# Fitting a helical minibinder to a Myxococcus transcriptional regulator

The starting design was an 88-residue minibinder with three helices, the second and third lying against the target, a TetR/AcrR family transcriptional regulator from Myxococcus.

Target sequence: MSTEHRTAILAAATESFARLGFSASSLEDIARRAGLEPGRVHGHFESKEALFAVVVRQVWCEAFARIEQAVARAPTPETKVAAFVETRQEQVERILQELHVSSEALLDVLPRLDPLLTDLWEQEVALLESALTGGNTGGGSTFHDPKGVALALASGLRSVERTLLEVRVTTESVDDSSTSPGSPGAPSRWLH

Starting binder: SSEDEDEISEEAIEELREALEEVRERINDPDLSREDIQEVAEKLADIFAAIAILLVSSSGEEGEEILEAFFEFLKILNQFRARVKPNR

Every structure here was computed, and every outcome is a prediction of binding from a model's interface score, with nothing measured.

On binder helix 2, Phe48 lay against the target's Leu153, Gly156, Leu157 and Val160, while Val56 sat among target residues Pro77, Glu78, Val81 and Leu132. From helix 3, Phe73, Leu77 and Phe80 covered the target's Val160, Thr163 and Val167, and Arg81 formed a salt bridge with its Glu166.

Each candidate was compared with the parent, the best design up to that point. All mutations were in the binder.

## 1. Positions 19, 52 and 73

Threonine in place of Ala19, isoleucine in place of Ala52 and histidine in place of Phe73 gave a far poorer predicted binder. Ile52 reached the target's Val85, but His73 only grazed its Val160, and the binder shifted. Polarity at a greasy contact or crowding at 52 could be responsible. Position 19 stayed off the target.

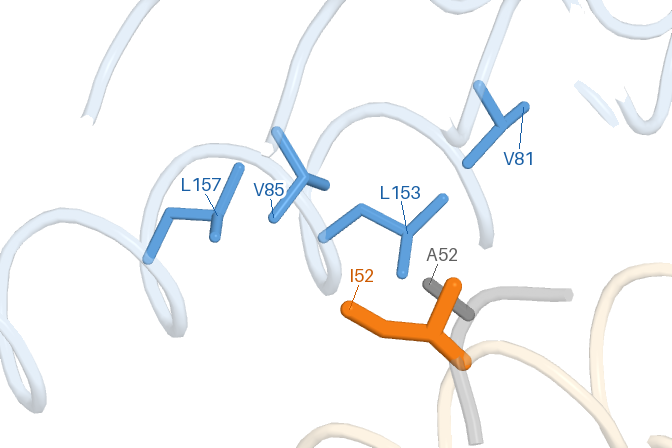
Isoleucine in place of Ala52 near Val81, Val85, Leu153 and Leu157, with the old side chain gray, the new one orange and target residues blue. Dashes in these pictures mark polar contacts in a single prediction; the text goes by what most predictions agree on, which may be fewer bonds.

## 2. Positions 54 and 55

With proline in place of Leu54 and tyrosine in place of Leu55, the predicted effect was strongly negative. Tyr55 kept the target's Phe143 and traded its Leu153 for Val149. Position 54 had no stable contact either way, but proline lacks a backbone amide hydrogen and may have strained helix 2.

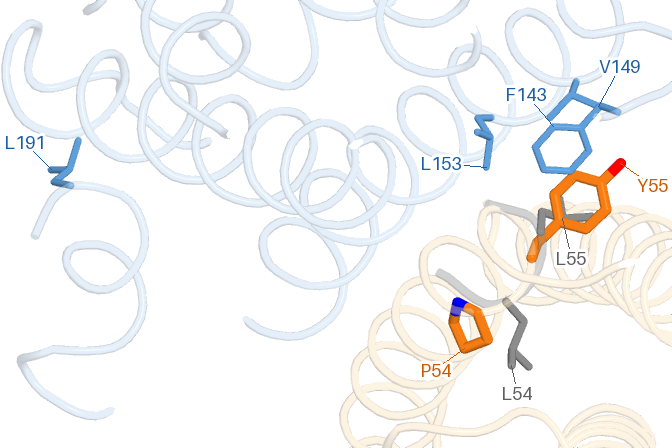
Tyrosine at 55 and proline at 54, with target Phe143, Val149, Leu153 and Leu191.

## 3. Positions 47 and 58

Tyrosine in place of Ile47 and proline in place of Ser58 were together predicted to be deleterious. Position 47 remained out of contact. Pro58 lost serine's faint touch on the target's Phe143, and neighboring Ser57 left the target's Glu78, perhaps because proline reshaped the loop.

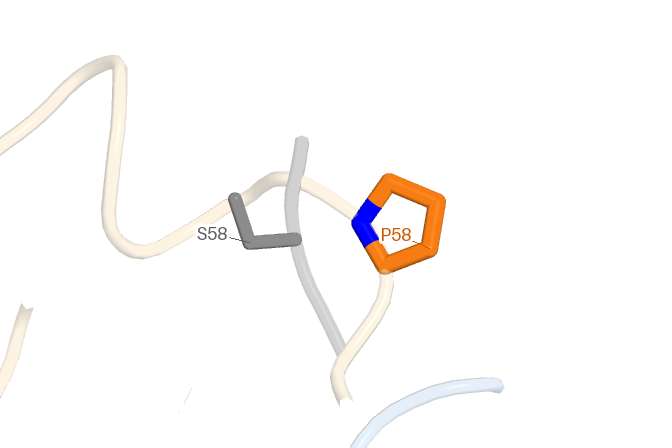
Proline in place of Ser58, with no target residue close enough to draw.

## 4. Positions 48, 50 and 81

Tryptophan in place of Phe48, isoleucine in place of Ala50 and alanine in place of Arg81 proved far inferior by the score. Trp48 kept phenylalanine's partners and added the target's Val85, but the binder moved, possibly to accommodate the larger ring. Ala81 gave up the salt bridge, and Ile50 found no partner.

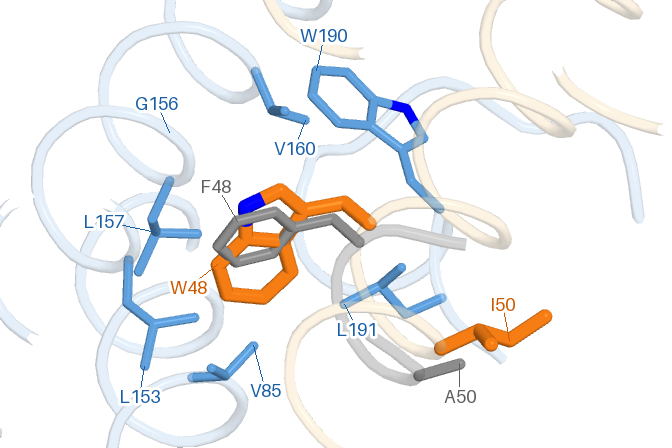
Tryptophan at 48 and isoleucine at 50, with target residues including Val85, Leu153, Val160 and Trp190.

## 5. Positions 38 and 54

A poorer predicted binder came from histidine in place of Gln38 and tryptophan in place of Leu54. Glutamine had hydrogen-bonded to the target's Thr171, whereas the shorter, stiffer histidine made no lasting contact. Trp54 added bulk without engaging the target.

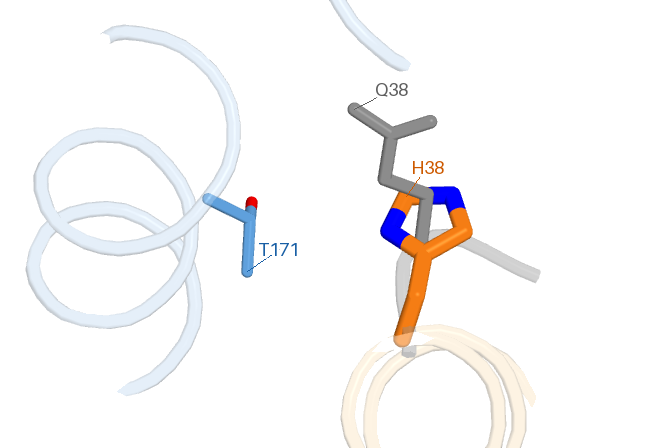
Histidine in place of Gln38, beside target Thr171.

## 6. Positions 56 and 84

The predicted effect of methionine in place of Val56 and tryptophan in place of Val84 was negative. Met56 kept valine's partners, and Trp84 spread over the target's Glu166, Val167 and Thr170. However, binder Ser57 and Arg81 each lost packing, so the bigger side chains may have displaced their neighbors.

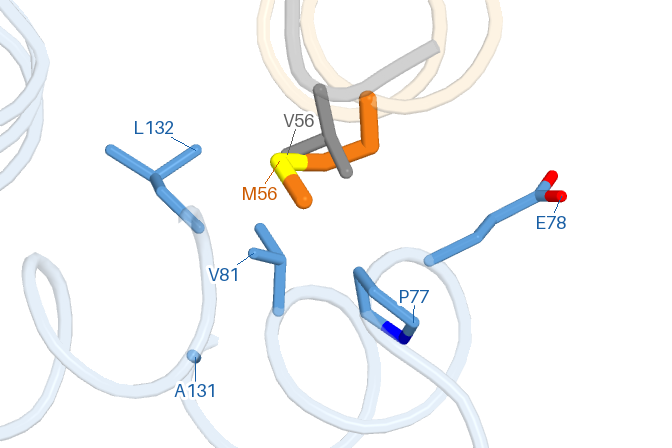
Methionine in place of Val56, with target Pro77, Glu78, Val81, Ala131 and Leu132.

## 7. Positions 43, 67 and 87

Leucine in place of Lys43, tryptophan in place of Leu67 and methionine in place of Asn87 made a better predicted binder. Leu67 had held no stable contact, but Trp67 lay across the target's Gly148, Val149 and Ala152, where small side chains leave room for a broad ring. Met87 brushed the target's Thr170, and Leu43 stayed clear. The binder also shifted, losing the Gln38 hydrogen bond.

Trp67 is the likeliest contributor, though it was never tested alone. All three mutations passed into the new parent.

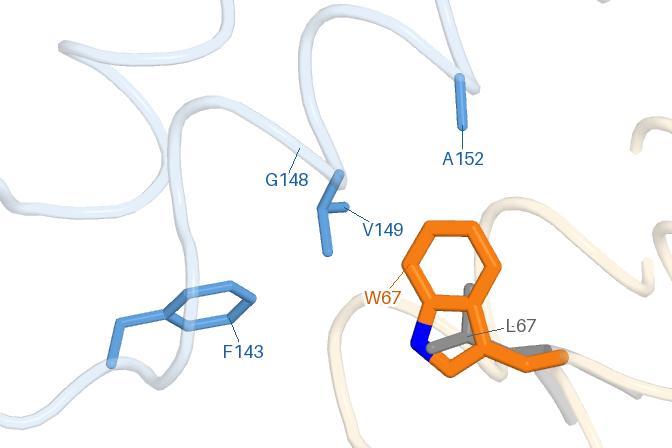
Tryptophan in place of Leu67, with target Phe143, Gly148, Val149 and Ala152.

## 8. Positions 38 and 52

Histidine in place of Gln38 with glycine in place of Ala52 was predicted to be severely deleterious. The model could not place this candidate reliably. In the parent, Gln38 had rested on the target's Pro187 and Ala52 had skimmed its Leu153. Glycine's flexibility may have weakened helix 2.

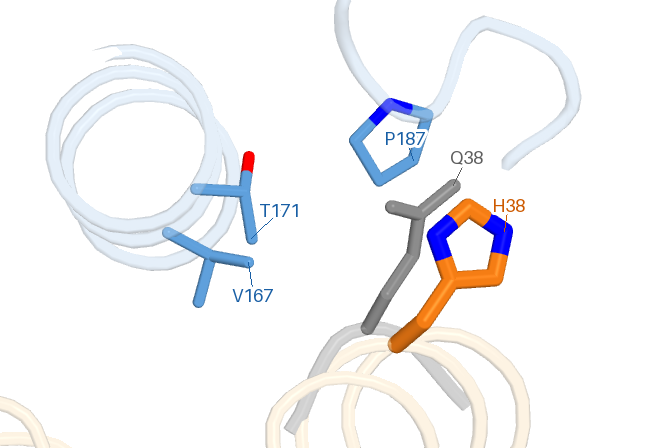
Histidine in place of Gln38, overlaid on the parent's pose, with target Val167, Thr171 and Pro187.

## 9. Positions 37, 42 and 80

Valine in place of Ile37, isoleucine in place of Glu42 and glutamate in place of Phe80 yielded a much poorer predicted binder. The pose changed, and all three positions lost contact. Ile37 and Phe80 had both covered the target's Val167, a nonpolar surface that a smaller residue and a charged one probably suited badly.

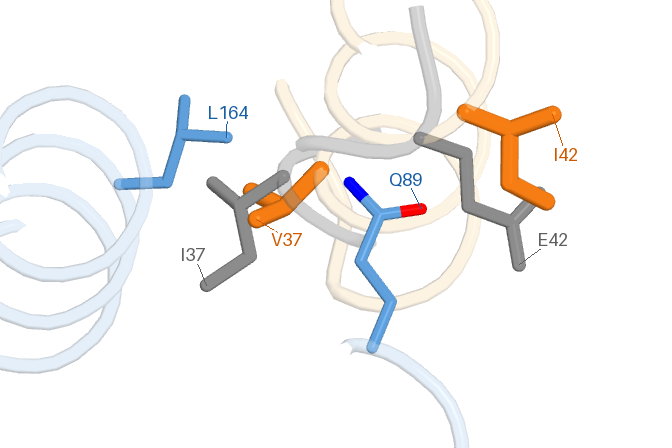
Valine at 37 and isoleucine at 42, with the old binder overlaid on the new pose, near target Gln89 and Leu164.

## 10. Positions 77 and 81

Phenylalanine in place of both Leu77 and Arg81 was far inferior by the score. No dependable binding arrangement emerged. Leu77 had fitted against the target's Ser159, Val160 and Thr163, perhaps too closely to allow a rigid ring, and Phe81 could not form a salt bridge.

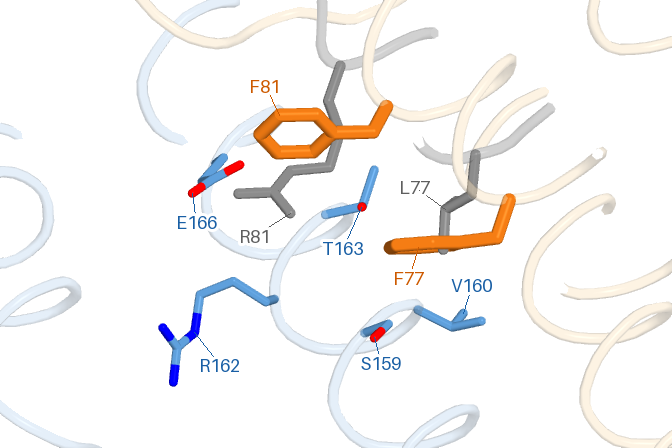
Phenylalanines at 77 and 81, with target Ser159, Val160, Arg162, Thr163 and Glu166.

## 11. Positions 46 and 49

Glutamate in place of Asp46 and leucine in place of Ala49 were predicted to be beneficial. Glu46 lost a hydrogen bond to the target's His192. Ala49 had touched the target's Leu191, whereas Leu49 reached its helix at Ala82, Val85 and Glu86, plausibly filling spare space. Binder helix 1 also joined in, with Ala12 against the target's Trp190 and Glu15 paired with its Arg189. This candidate became the parent, carrying both mutations.

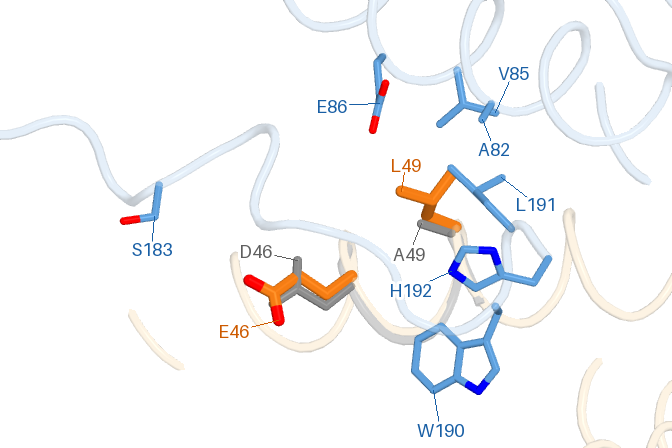
Leucine at 49 and glutamate at 46, with target residues including Ala82, Val85, Glu86 and His192.

## 12. Positions 34 and 81

Lysine in place of Arg34 and alanine in place of Arg81 left predicted binding about level, and the parent stood. Lys34 preserved a hydrogen bond to the backbone of the target's Thr170 and added contact with its Thr171. Ala81 lost the salt bridge to target Glu166, suggesting that this pairing was dispensable here.

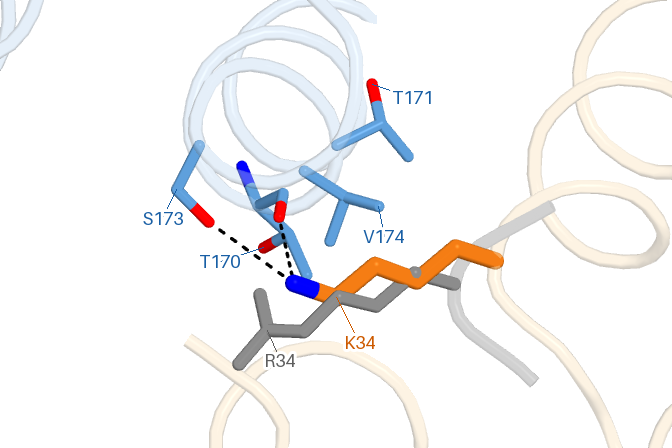
Lysine in place of Arg34, with target Thr170, Thr171, Ser173 and Val174.

## 13. Positions 38, 45 and 85

Arginine in place of each of Gln38, Ala45 and Lys85 was predicted to be neutral, and none was kept. Arg38 and Arg85 gained salt bridges to the target's Asp176 and Glu166, respectively, while Arg45 settled against its Gln89 and Leu164. Such charge pairs may barely repay the cost of shedding water.

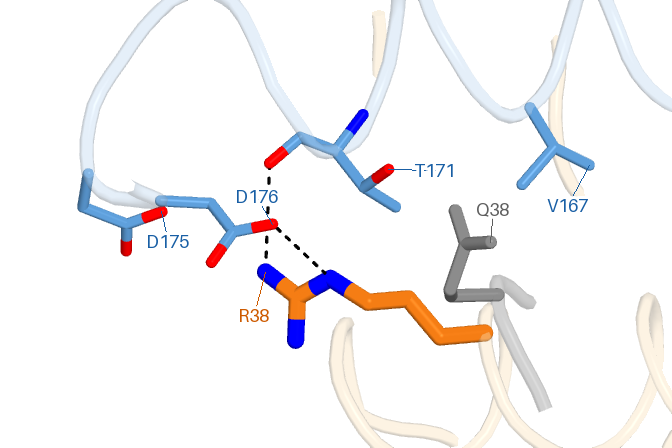
Arginine in place of Gln38, with target Val167, Thr171, Asp175 and Asp176.

## 14. Positions 23 and 34

The score barely moved with isoleucine in place of Val23 and lysine in place of Arg34, so the parent remained. Position 23 lay off the interface, and lysine again supplied arginine's backbone hydrogen bond. Helix 1 lost its contacts with the target's Arg189 and Trp190, which hints that they contributed little.

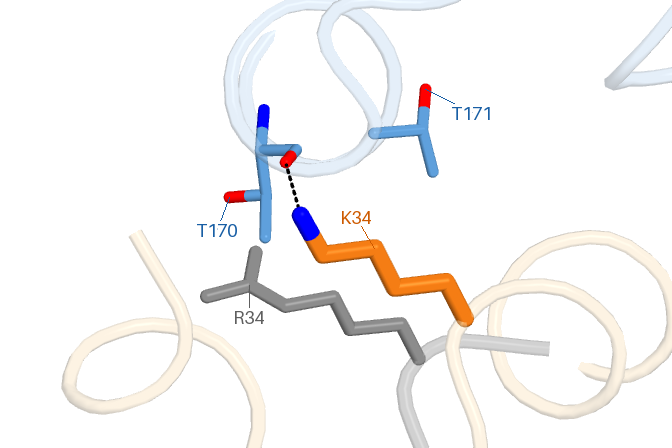
Lysine in place of Arg34, beside target Thr170 and Thr171.

## 15. Positions 56 and 81

Methionine in place of Val56 and serine in place of Arg81 had a sharply negative predicted effect. Met56 lost the target's Pro77, while Ser81 replaced the Glu166 salt bridge with a hydrogen bond. Since candidate 12 tolerated alanine at 81 and candidate 6 also suffered with Met56, methionine is the stronger suspect.

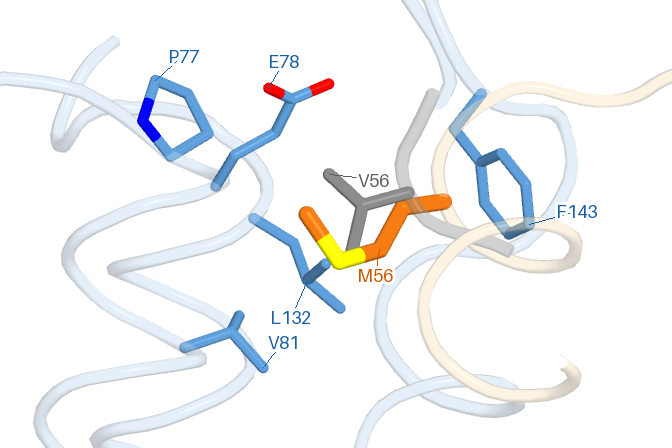
Methionine in place of Val56, with target Pro77, Glu78, Val81, Leu132 and Phe143.

## 16. Positions 48, 50 and 81

Serine in place of both Phe48 and Ala50, with glycine in place of Arg81, produced a far poorer predicted binder. Its position on the target was uncertain. Serine could hardly fill phenylalanine's hydrophobic site, although disturbing Ala50's contact with the target's Trp190 or loosening helix 3 may also have mattered.

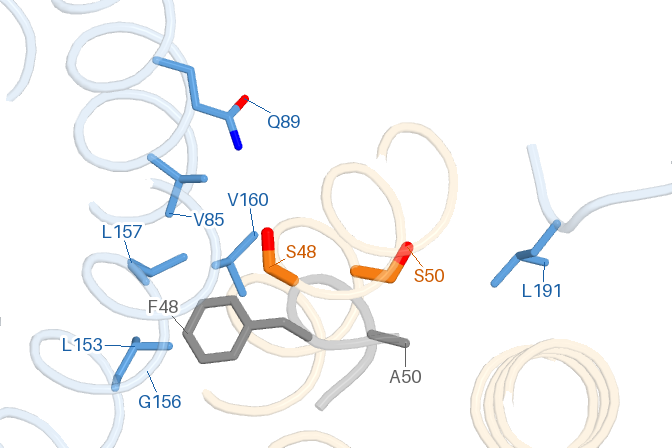
Serines at 48 and 50, with target residues including Val85, Leu153, Leu157 and Val160.

## 17. Positions 49 and 55

Tyrosine in place of both Leu49 and Leu55 was inferior by the score. Tyr49 kept the target's Val85 and Glu86 but exchanged its Ala82 for Leu191. Tyr55 met the target's Phe143 and Val149, as in candidate 2. Either ring may have fitted less well than leucine.

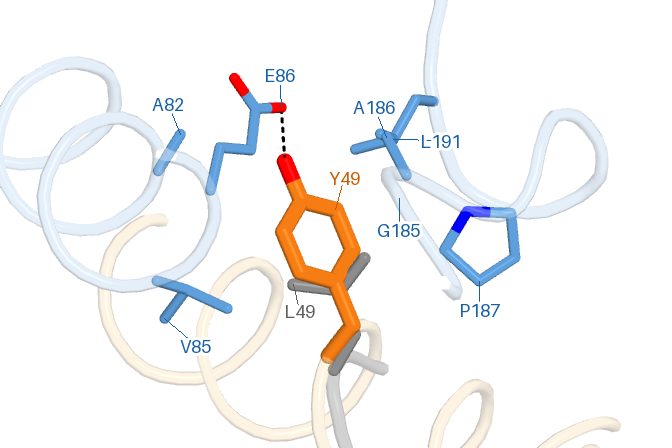
Tyrosine in place of Leu49, with target residues including Ala82, Val85, Glu86 and Leu191.

## 18. Positions 49 and 84

Isoleucine in place of Leu49 and alanine in place of Val84 were predicted to be strongly deleterious. Ile49, which branches nearer the backbone, retained only the target's Val85. Ala84 scarcely reached the target's Val167 and Thr170, and binder Arg34 and Ile37 also lost hold of Thr170. Both sites probably ended up underfilled.

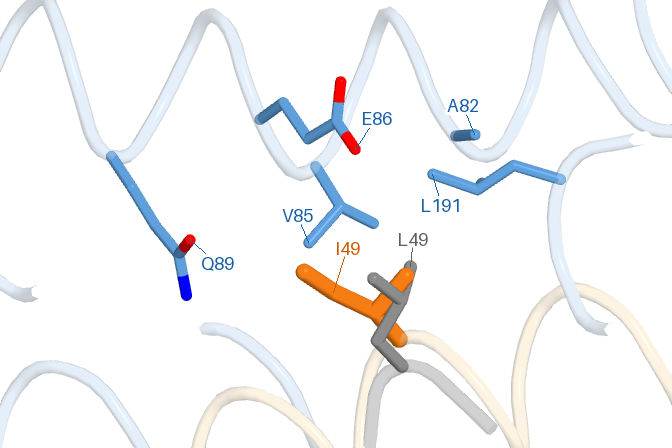
Isoleucine in place of Leu49, with target Ala82, Val85, Glu86, Gln89 and Leu191.

## The final design

Candidate 11 was the best overall, a better predicted binder than the start, with a confidently modelled interface. It carried Leu43, Glu46, Leu49, Trp67 and Met87.

Final binder: SSEDEDEISEEAIEELREALEEVRERINDPDLSREDIQEVAELLAEIFLAIAILLVSSSGEEGEEIWEAFFEFLKILNQFRARVKPMR

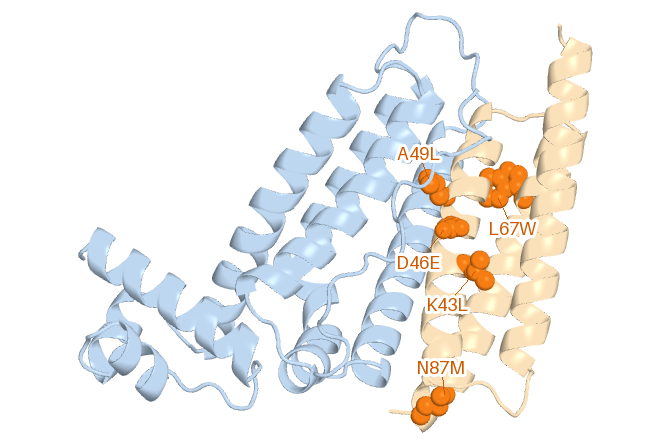
The final complex, with the target pale blue, the binder pale orange and mutated side chains as orange spheres.

## What this target wants

Mutations always came in groups, so preferences at single positions are inferences. The predictions favor closely fitted hydrophobic side chains on binder helices 2 and 3. Phe48 and Leu49 cover the target around Leu153 to Val160 and Ala82 to Glu86, compact Val56 sits by its Val81, and broad Trp67 lies over its Val149 and Ala152. Phe73, Leu77, Phe80, Val84 and Ile37 continue that nonpolar surface along the target's Val160 to Thr170.

Charged positions appear more forgiving: lysine served at 34, alanine was tolerated at 81 in one candidate, and extra salt bridges brought no predicted gain. The predictions argue against polar or smaller replacements at the hydrophobic contacts, extra bulk at 48, 55, 56 or 77, histidine at 38, and proline or glycine in or beside the binding helices.